# Design review: a minibinder against a Nocardia AMP-binding enzyme

Target sequence: MAWTKSGELEYLGRTDFQVKLRGLRIELGEIEAALSAQPGVAQSVVVVRSDLHAGDQLVGYVVAGSDASVDVAAVRAGLSAVLPGYMVPAAIVV

Starting binder sequence: SDPFDEFAKELEKNPKYGNPFIAAVLILRKFAREARENGDVEAFKEVYDELMEVLKKRYGDDEEAKEIIKRIREVFNKVYREIVEEIKEKRKNQ

The predicted pose of the binder on its target:
Amino acid sequence: MAWTKSGELEYLGRTDFQVKLRGLRIELGEIEAALSAQPGVAQSVVVVRSDLHAGDQLVGYVVAGSDASVDVAAVRAGLSAVLPGYMVPAAIVV
Amino acid sequence: SDPFDEFAKELEKNPKYGNPFIAAVLILRKFAREARENGDVEAFKEVYDELMEVLKKRYGDDEEAKEIIKRIREVFNKVYREIVEEIKEKRKNQ
């Protein structure tokens, strides 16, 4: 693959990164793509939050677009329609 | 004059930067604003720690991404210190 100025954005924005939660391989970019496809969502990033009692959990941080609102319940429903349950974040934060 | 805003705008102009970095910077901006409003510097620090953990793991072998991550840390440290000082000054003047 030849490097170009636009190709560098593709590497940073298309990184194929998996985390392992409870023995399952989870691609964070797939969750982020699903979040960003939801109405009113401009950007997103998914993190892993460690909890002493519940263990590692997925958290989706969501940035609303200009003058948009984000309905967390609707976002969660939209994710559940396209992602396996284990990939749906435990918390979605706007 | 918001350093997170300036950084986000810089990232948006350069097509080699991906959605997760822009999202992280904008999320930190939001939590910094909330910390200034309600004093919750701990929530601001916790979000920063979560974002940096995932970004470092996800992009740890990418030298250009390491520079972006280092800059996020520098901006966070500056803003965090400023907020702590602002809170101390308000308490002294009460």

The target is an AMP-binding enzyme from Nocardia, or possibly one domain of it. The site centers on a largely hydrophobic strand surface formed by target V45, V47, Y61 and V63, with polar Q43, S44 and R49 alongside. Target F17, in a loop, and E32, in a helix, extend the site. The 94-residue binder meets it mainly through helices 2 and 3.

Nothing here is measured: all structures and effects on binding are computed. Each design is built on the best design so far, and its replacements carry forward only if the prediction improves.

## Design 1: G18A/R58L

Binder G18, in a loop, grazes target L12 and G13, while R58 in helix 3 rests on target F17 and forms a salt bridge with E32. Relative to the starting design, G18A/R58L makes the predicted interaction much weaker.

No reliable binding pose emerges. Leucine cannot form the salt bridge, a plausible cause, though losing glycine may also strain the loop.

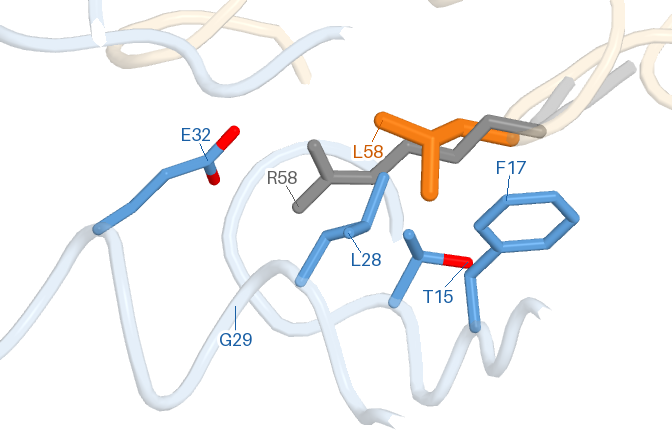
R58L is overlaid on the earlier pose, with the old side chain gray, the new one orange, and target residues including F17 and E32 blue. Each close-up shows one of several predicted models, with close polar atoms joined by dashes; a bond that most other predictions lack is treated as absent in the text.

## Design 2: A24F/L51I

Binder A24 in helix 2 just reaches target V45, and L51 in helix 3 packs against that same valine. Taken as a pair, A24F/L51I is predicted to disfavor binding strongly.

The binder cannot be placed with confidence. Phenylalanine may crowd the helices, or isoleucine's branching near the backbone may fit poorly over target V45.

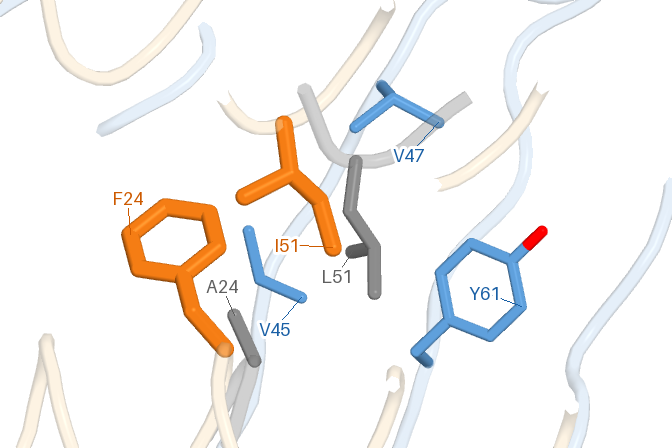
A24F/L51I is shown with target V45, V47 and Y61.

## Design 3: I27F/V47M

Binder I27 in helix 2 lies against target Y61 and V63, and the binder's own V47, in helix 3, also meets Y61. Against the starting design, I27F/V47M is computed to bind far more weakly.

The pose is uncertain. Both replacements add bulk, so overfilling the space around target Y61 is a reasonable guess.

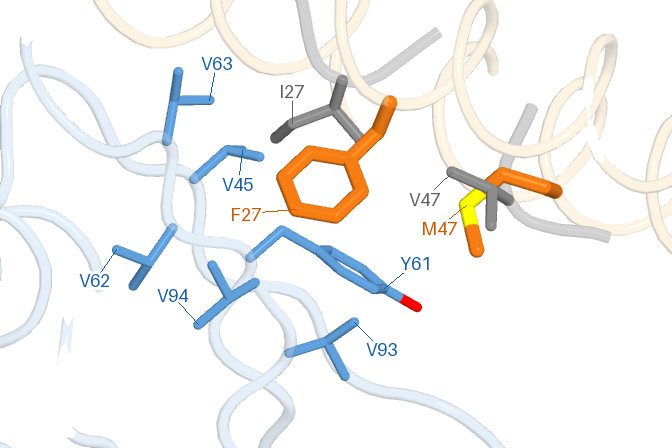
I27F/V47M appears beside target V45, Y61, V63 and V93.

## Design 4: P15M/R58Y

Binder loop residue P15 has no lasting target contact, whereas R58 engages target F17 and E32. Carrying P15M/R58Y, the binder forms a much weaker predicted interaction than the starting design does.

No convincing complex forms. Tyrosine could in principle stack on target F17, but it offers E32 no positive charge. Removing proline may also loosen the loop.

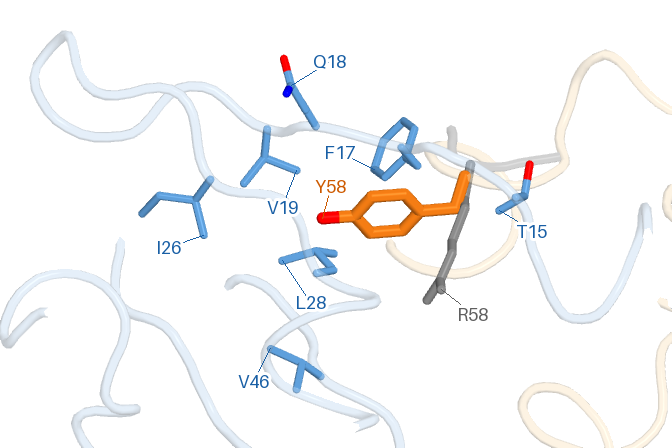
R58Y is superimposed on the earlier pose near target F17, V19 and L28.

## Design 5: I27L/L51I

Binder I27 covers target Y61 and V63, and binder L51 covers target V45. Relative to the best design so far, swapping these isomers greatly weakens the modelled interaction.

Binder L27 keeps target Y61 but loses V63, I51 only brushes target V47, and binder F31 leaves Y61. Since side-chain size is unchanged, shape probably matters at one or both positions.

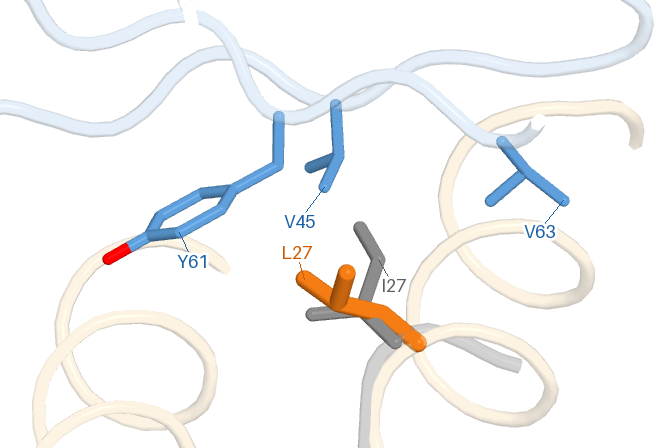
I27L is drawn with target V45, Y61 and V63.

## Design 6: L26P/D62E

Binder L26 in helix 2 sits on target V63, and loop residue D62 skims target L12. Together, L26P/D62E is expected to disfavor binding heavily.

Binder P26 still meets V63, E62 grazes target R14, and F31 gains target V93. However, binder N19 loses its hydrogen bond to target S36 and its packing on Q43. Proline lacks the backbone NH that a helix relies on, so it may distort helix 2 and the preceding loop.

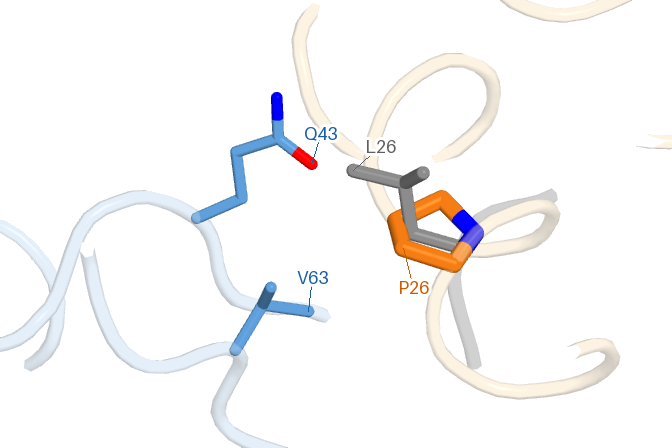
L26P is shown beside target Q43 and V63.

## Design 7: Y17F/A65K

Binder Y17, in a loop, lightly touches target L9, as A65 in helix 4 does target L12. Against the best design so far, Y17F/A65K is about equivalent in predicted binding and is not kept.

Neither new residue holds a steady target contact, which suggests that the original glancing contacts contribute little.

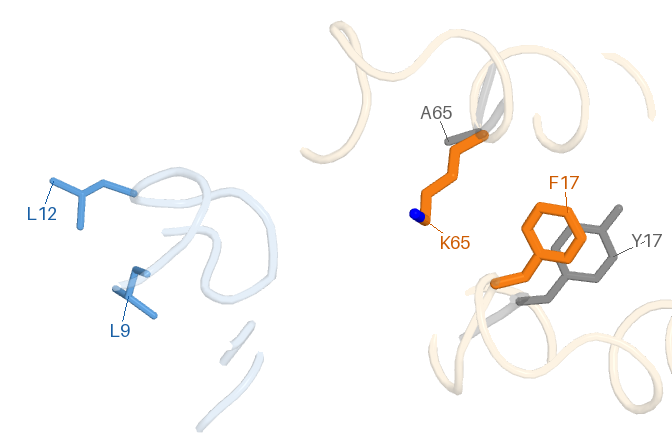
Y17F/A65K appears with target L9 and L12.

## Design 8: Y17I/R58H

Binder Y17 skims target L9, while R58 spans target F17 and E32. With Y17I/R58H, the binder is predicted to hold the target far more weakly than the best design so far.

There is no dependable pose. Histidine is shorter than arginine and mostly neutral, so it is unlikely to preserve the salt bridge. An effect of Y17I cannot be excluded.

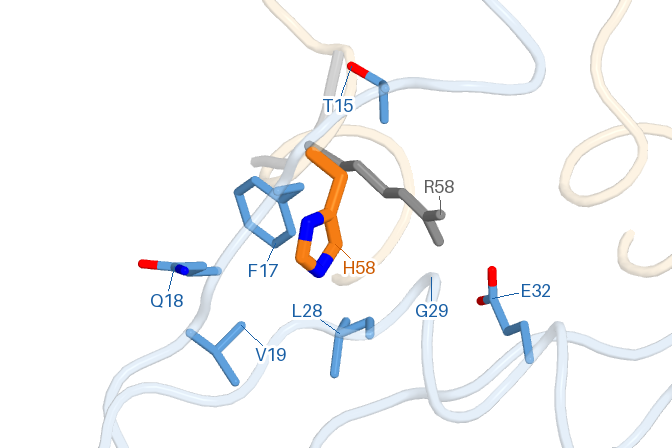
R58H is laid over the earlier pose near target F17, L28 and E32.

## Design 9: K16Y/R58E

Binder loop residue K16 leans on target L9, and R58 pairs with target E32 while touching F17. Relative to the best design so far, K16Y/R58E makes the computed interaction much weaker.

The binder's placement is unresolved. Glutamate would put a negative charge near target E32, probably turning attraction into repulsion.

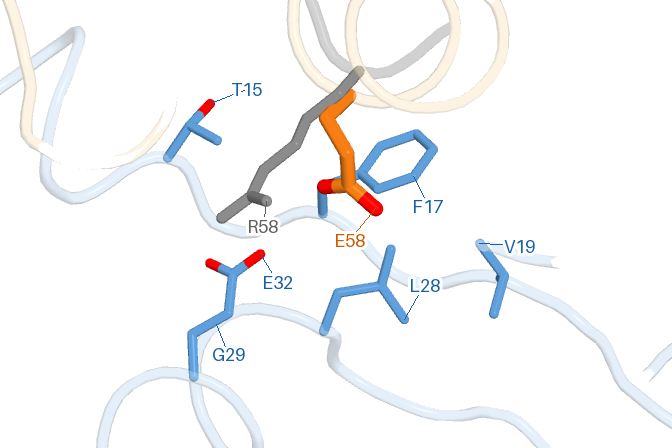
R58E is overlaid on the earlier pose beside target F17, G29 and E32.

## Design 10: N19E/R58F

Binder loop residue N19 hydrogen-bonds to target S36 and packs against Q43, while binder R58 contacts target F17 and E32. As a pair, N19E/R58F is predicted to disfavor binding sharply.

No trustworthy pose results. Phenylalanine cannot pair with target E32, and glutamate lacks asparagine's hydrogen-bond donor, so either replacement could be responsible.

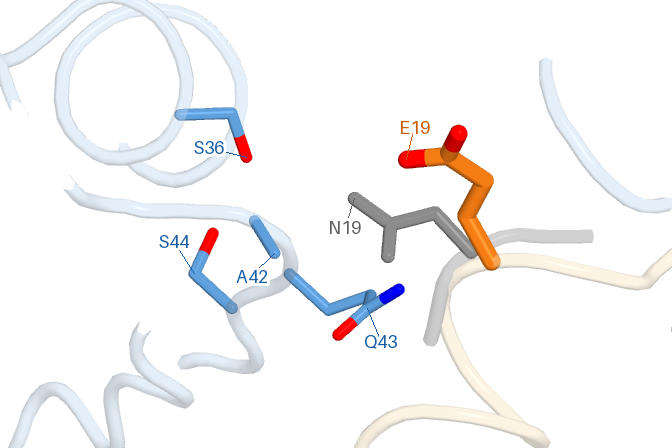
N19E is superimposed on the earlier pose near target S36, Q43 and S44.

## Design 11: V54A/K57M

In binder helix 3, V54 rests on target V47 and K57 on target F17. Against the starting design, V54A/K57M gives stronger predicted binding and becomes the best design so far.

Binder A54 retains target V47, while M57 only grazes F17. Binder E50 and L51 gain packing on target Y61, as L51 leaves target V45 and binder F31 leaves Y61. The smaller, helix-favoring alanine may let helix 3 settle toward the tyrosine, although the two replacements are not tested separately.

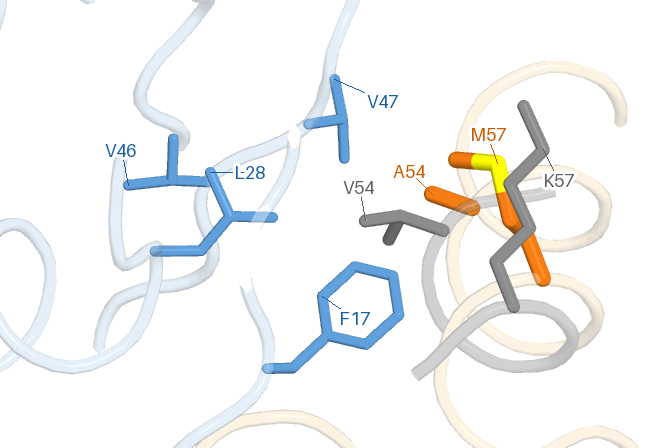
V54A/K57M is shown with target F17, L28, V46 and V47.

## Design 12: P20F/L51Q

With V54A/K57M in place, binder P20 in helix 2 contacts target V45, and L51 contacts target Y61. Carrying P20F/L51Q, the binder forms a far weaker modelled interaction than the best design so far.

It finds no well-defined pose. Glutamine may bury a polar amide among hydrophobic groups, and phenylalanine may be too large for the space over target V45.

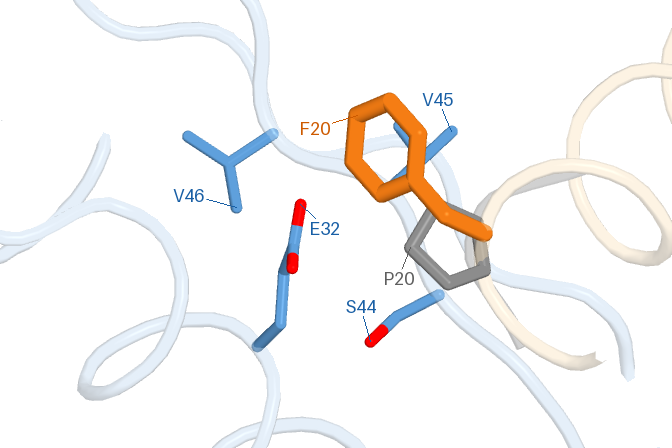
P20F is laid over the earlier pose near target S44, V45 and V46.

## Design 13: I22T/A23K

In binder helix 2, I22 meets target Q43, and A23 nestles against target Q43, S44 and V45. Relative to the best design so far, I22T/A23K greatly weakens predicted binding.

The complex is too uncertain to assign contacts. A long, charged lysine probably cannot fit where alanine approaches the strand, and threonine also reduces hydrophobic surface.

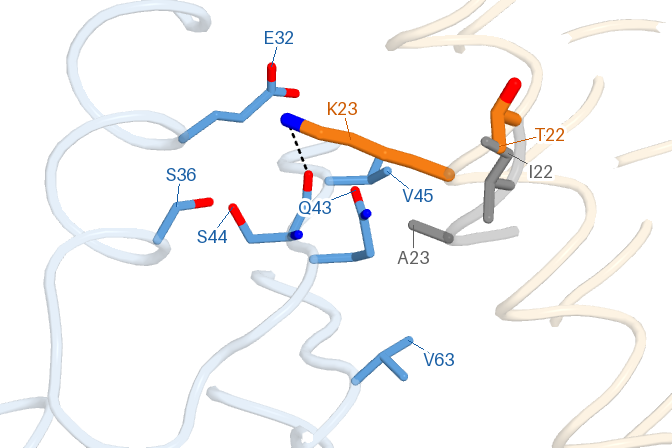
I22T/A23K appears with target Q43, S44 and V45.

## Design 14: Y59F/D61N

Binder Y59 in helix 3 now lies against target R14, while loop residue D61 has no persistent target contact. Taken together, Y59F/D61N appears roughly binding-neutral in the prediction and is not carried forward.

Binder F59 brushes target R14, and N61 brushes target G7. Neither the tyrosine hydroxyl nor the aspartate charge seems essential.

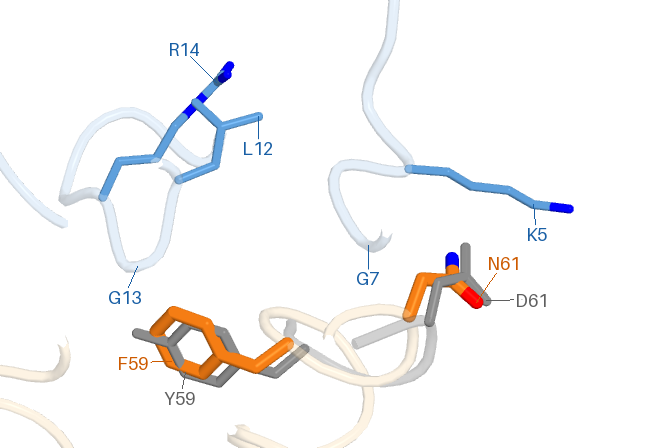
Y59F/D61N is drawn with target G7, L12 and R14.

## Design 15: N19K/E50D

Binder N19 engages target S36 and Q43. Binder E50 in helix 3 packs against target V47, R49 and Y61, forming a salt bridge with R49 and a hydrogen bond to Y61. Against the best design so far, N19K/E50D is much weaker in computed binding.

Binder D50 keeps both polar interactions but loses packing on target V47 and R49. Binder K19 disengages, and A23 loses target S44 and V45. Gains elsewhere do not compensate: binder L51 reaches target V45, M57 packs against target F17, and R58 hydrogen-bonds to the target V46 backbone. The shorter acid, the released loop or both may be responsible.

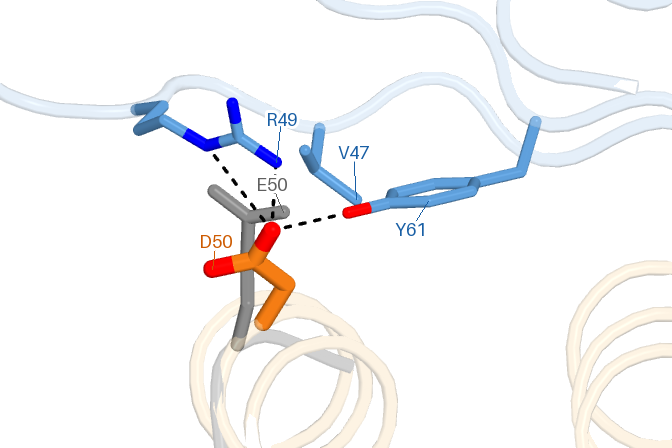
E50D is shown with target V47, R49 and Y61.

## Design 16: I22M/E50I

Binder I22 touches target Q43, while E50 lies across target V47 and bonds with R49 and Y61. With I22M/E50I, the expected interaction is far weaker than that of the best design so far.

Binder M22 keeps Q43, and I50 packs against R49 and Y61 without the polar bonds. The pose shifts, and binder V47 and L51 both leave target Y61. This suggests that the glutamate helps position helix 3.

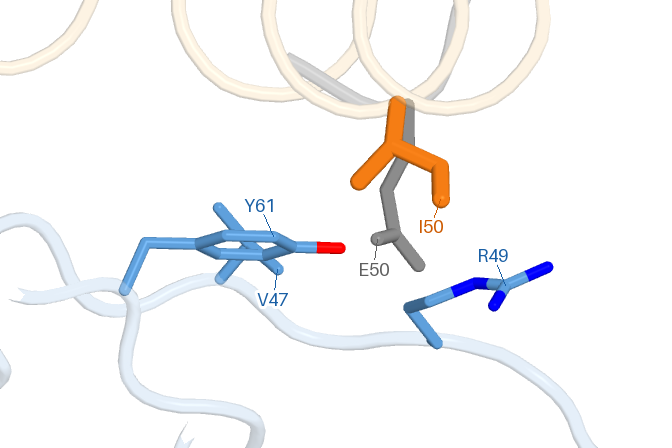
E50I appears beside target V47, R49 and Y61.

## Design 17: I27V/K30N

In binder helix 2, I27 contacts target Y61 and V63, while K30 packs against target V94 and hydrogen-bonds to its backbone. Relative to the best design so far, I27V/K30N makes the predicted interaction stronger, and both replacements are kept.

Binder V27 retains only Y61, N30 skims target V63, and binder I22 leaves target Q43. These contact changes, mostly losses, do not explain the gain.

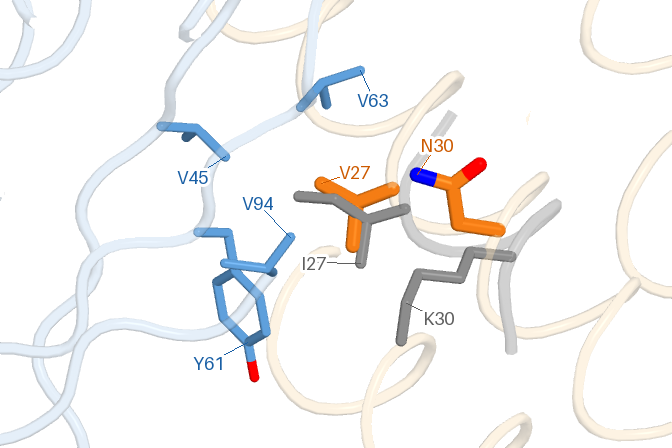
I27V/K30N is drawn with target V45, Y61, V63 and V94.

## Design 18: E50M/K56W

Binder E50 bonds with target R49 and Y61 and covers V47, whereas K56, also in helix 3, has no stable target contact. Added to the best design so far, E50M/K56W is predicted to disfavor binding strongly.

Binder M50 preserves the packing but loses the salt bridge and hydrogen bond. Binder W56 stays off the target, and I22 regains target Q43. Loss of the carboxylate is the likeliest cause, though tryptophan could act indirectly.

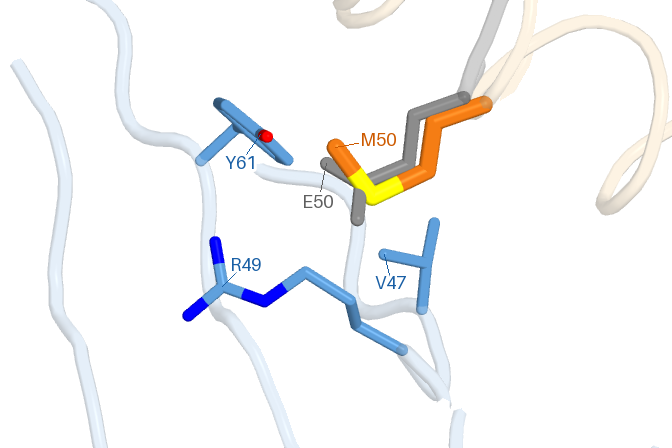
E50M is shown against target V47, R49 and Y61.

## Final design: I27V/K30N/V54A/K57M

Design 17 is the best overall. Its modelled interface is confident, and its predicted binding is much stronger than that of the starting design.

Final binder sequence: SDPFDEFAKELEKNPKYGNPFIAAVLVLRNFAREARENGDVEAFKEVYDELMEALKMRYGDDEEAKEIIKRIREVFNKVYREIVEEIKEKRKNQ

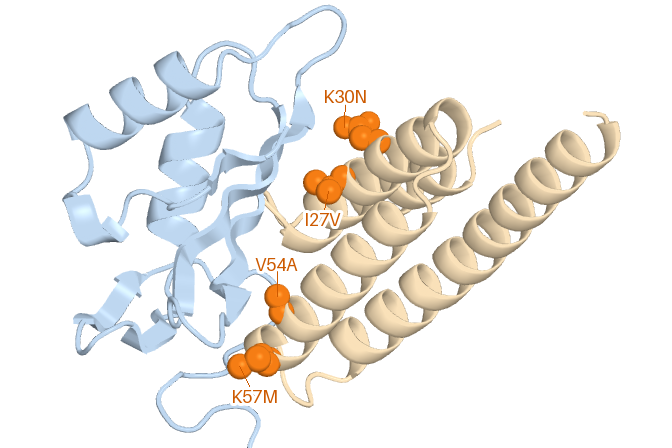
The final complex shows the target in pale blue and the binder in pale orange, with the I27V/K30N/V54A/K57M side chains as orange spheres.

## What this target wants from a binder

The predictions favor compact hydrophobic side chains over the target's strands. From binder helix 2, A23 fits against target Q43, S44 and V45, L26 meets V63, and F31 meets V93. Binder V27, V47 and L51 gather around target Y61, and binder A54 covers target V47. Both favorable pairs shrink a hydrophobic residue on this face, but each also removes a lysine, so the credit remains shared.

They also favor complementary charges on helix 3. Glutamate at binder position 50 combines packing with polar bonds to target R49 and Y61. Arginine at 58 lies on target F17 while pairing with E32. Every design replacing either fares far worse, though always alongside a second replacement. The same caveat applies to keeping binder N19 and L51.

The predictions argue against added bulk at binder positions 20, 23, 24, 27 and 47, and against proline in the middle of helix 2. Peripheral positions 17, 59, 61 and 65 appear to tolerate some replacements, with no expected gain in binding.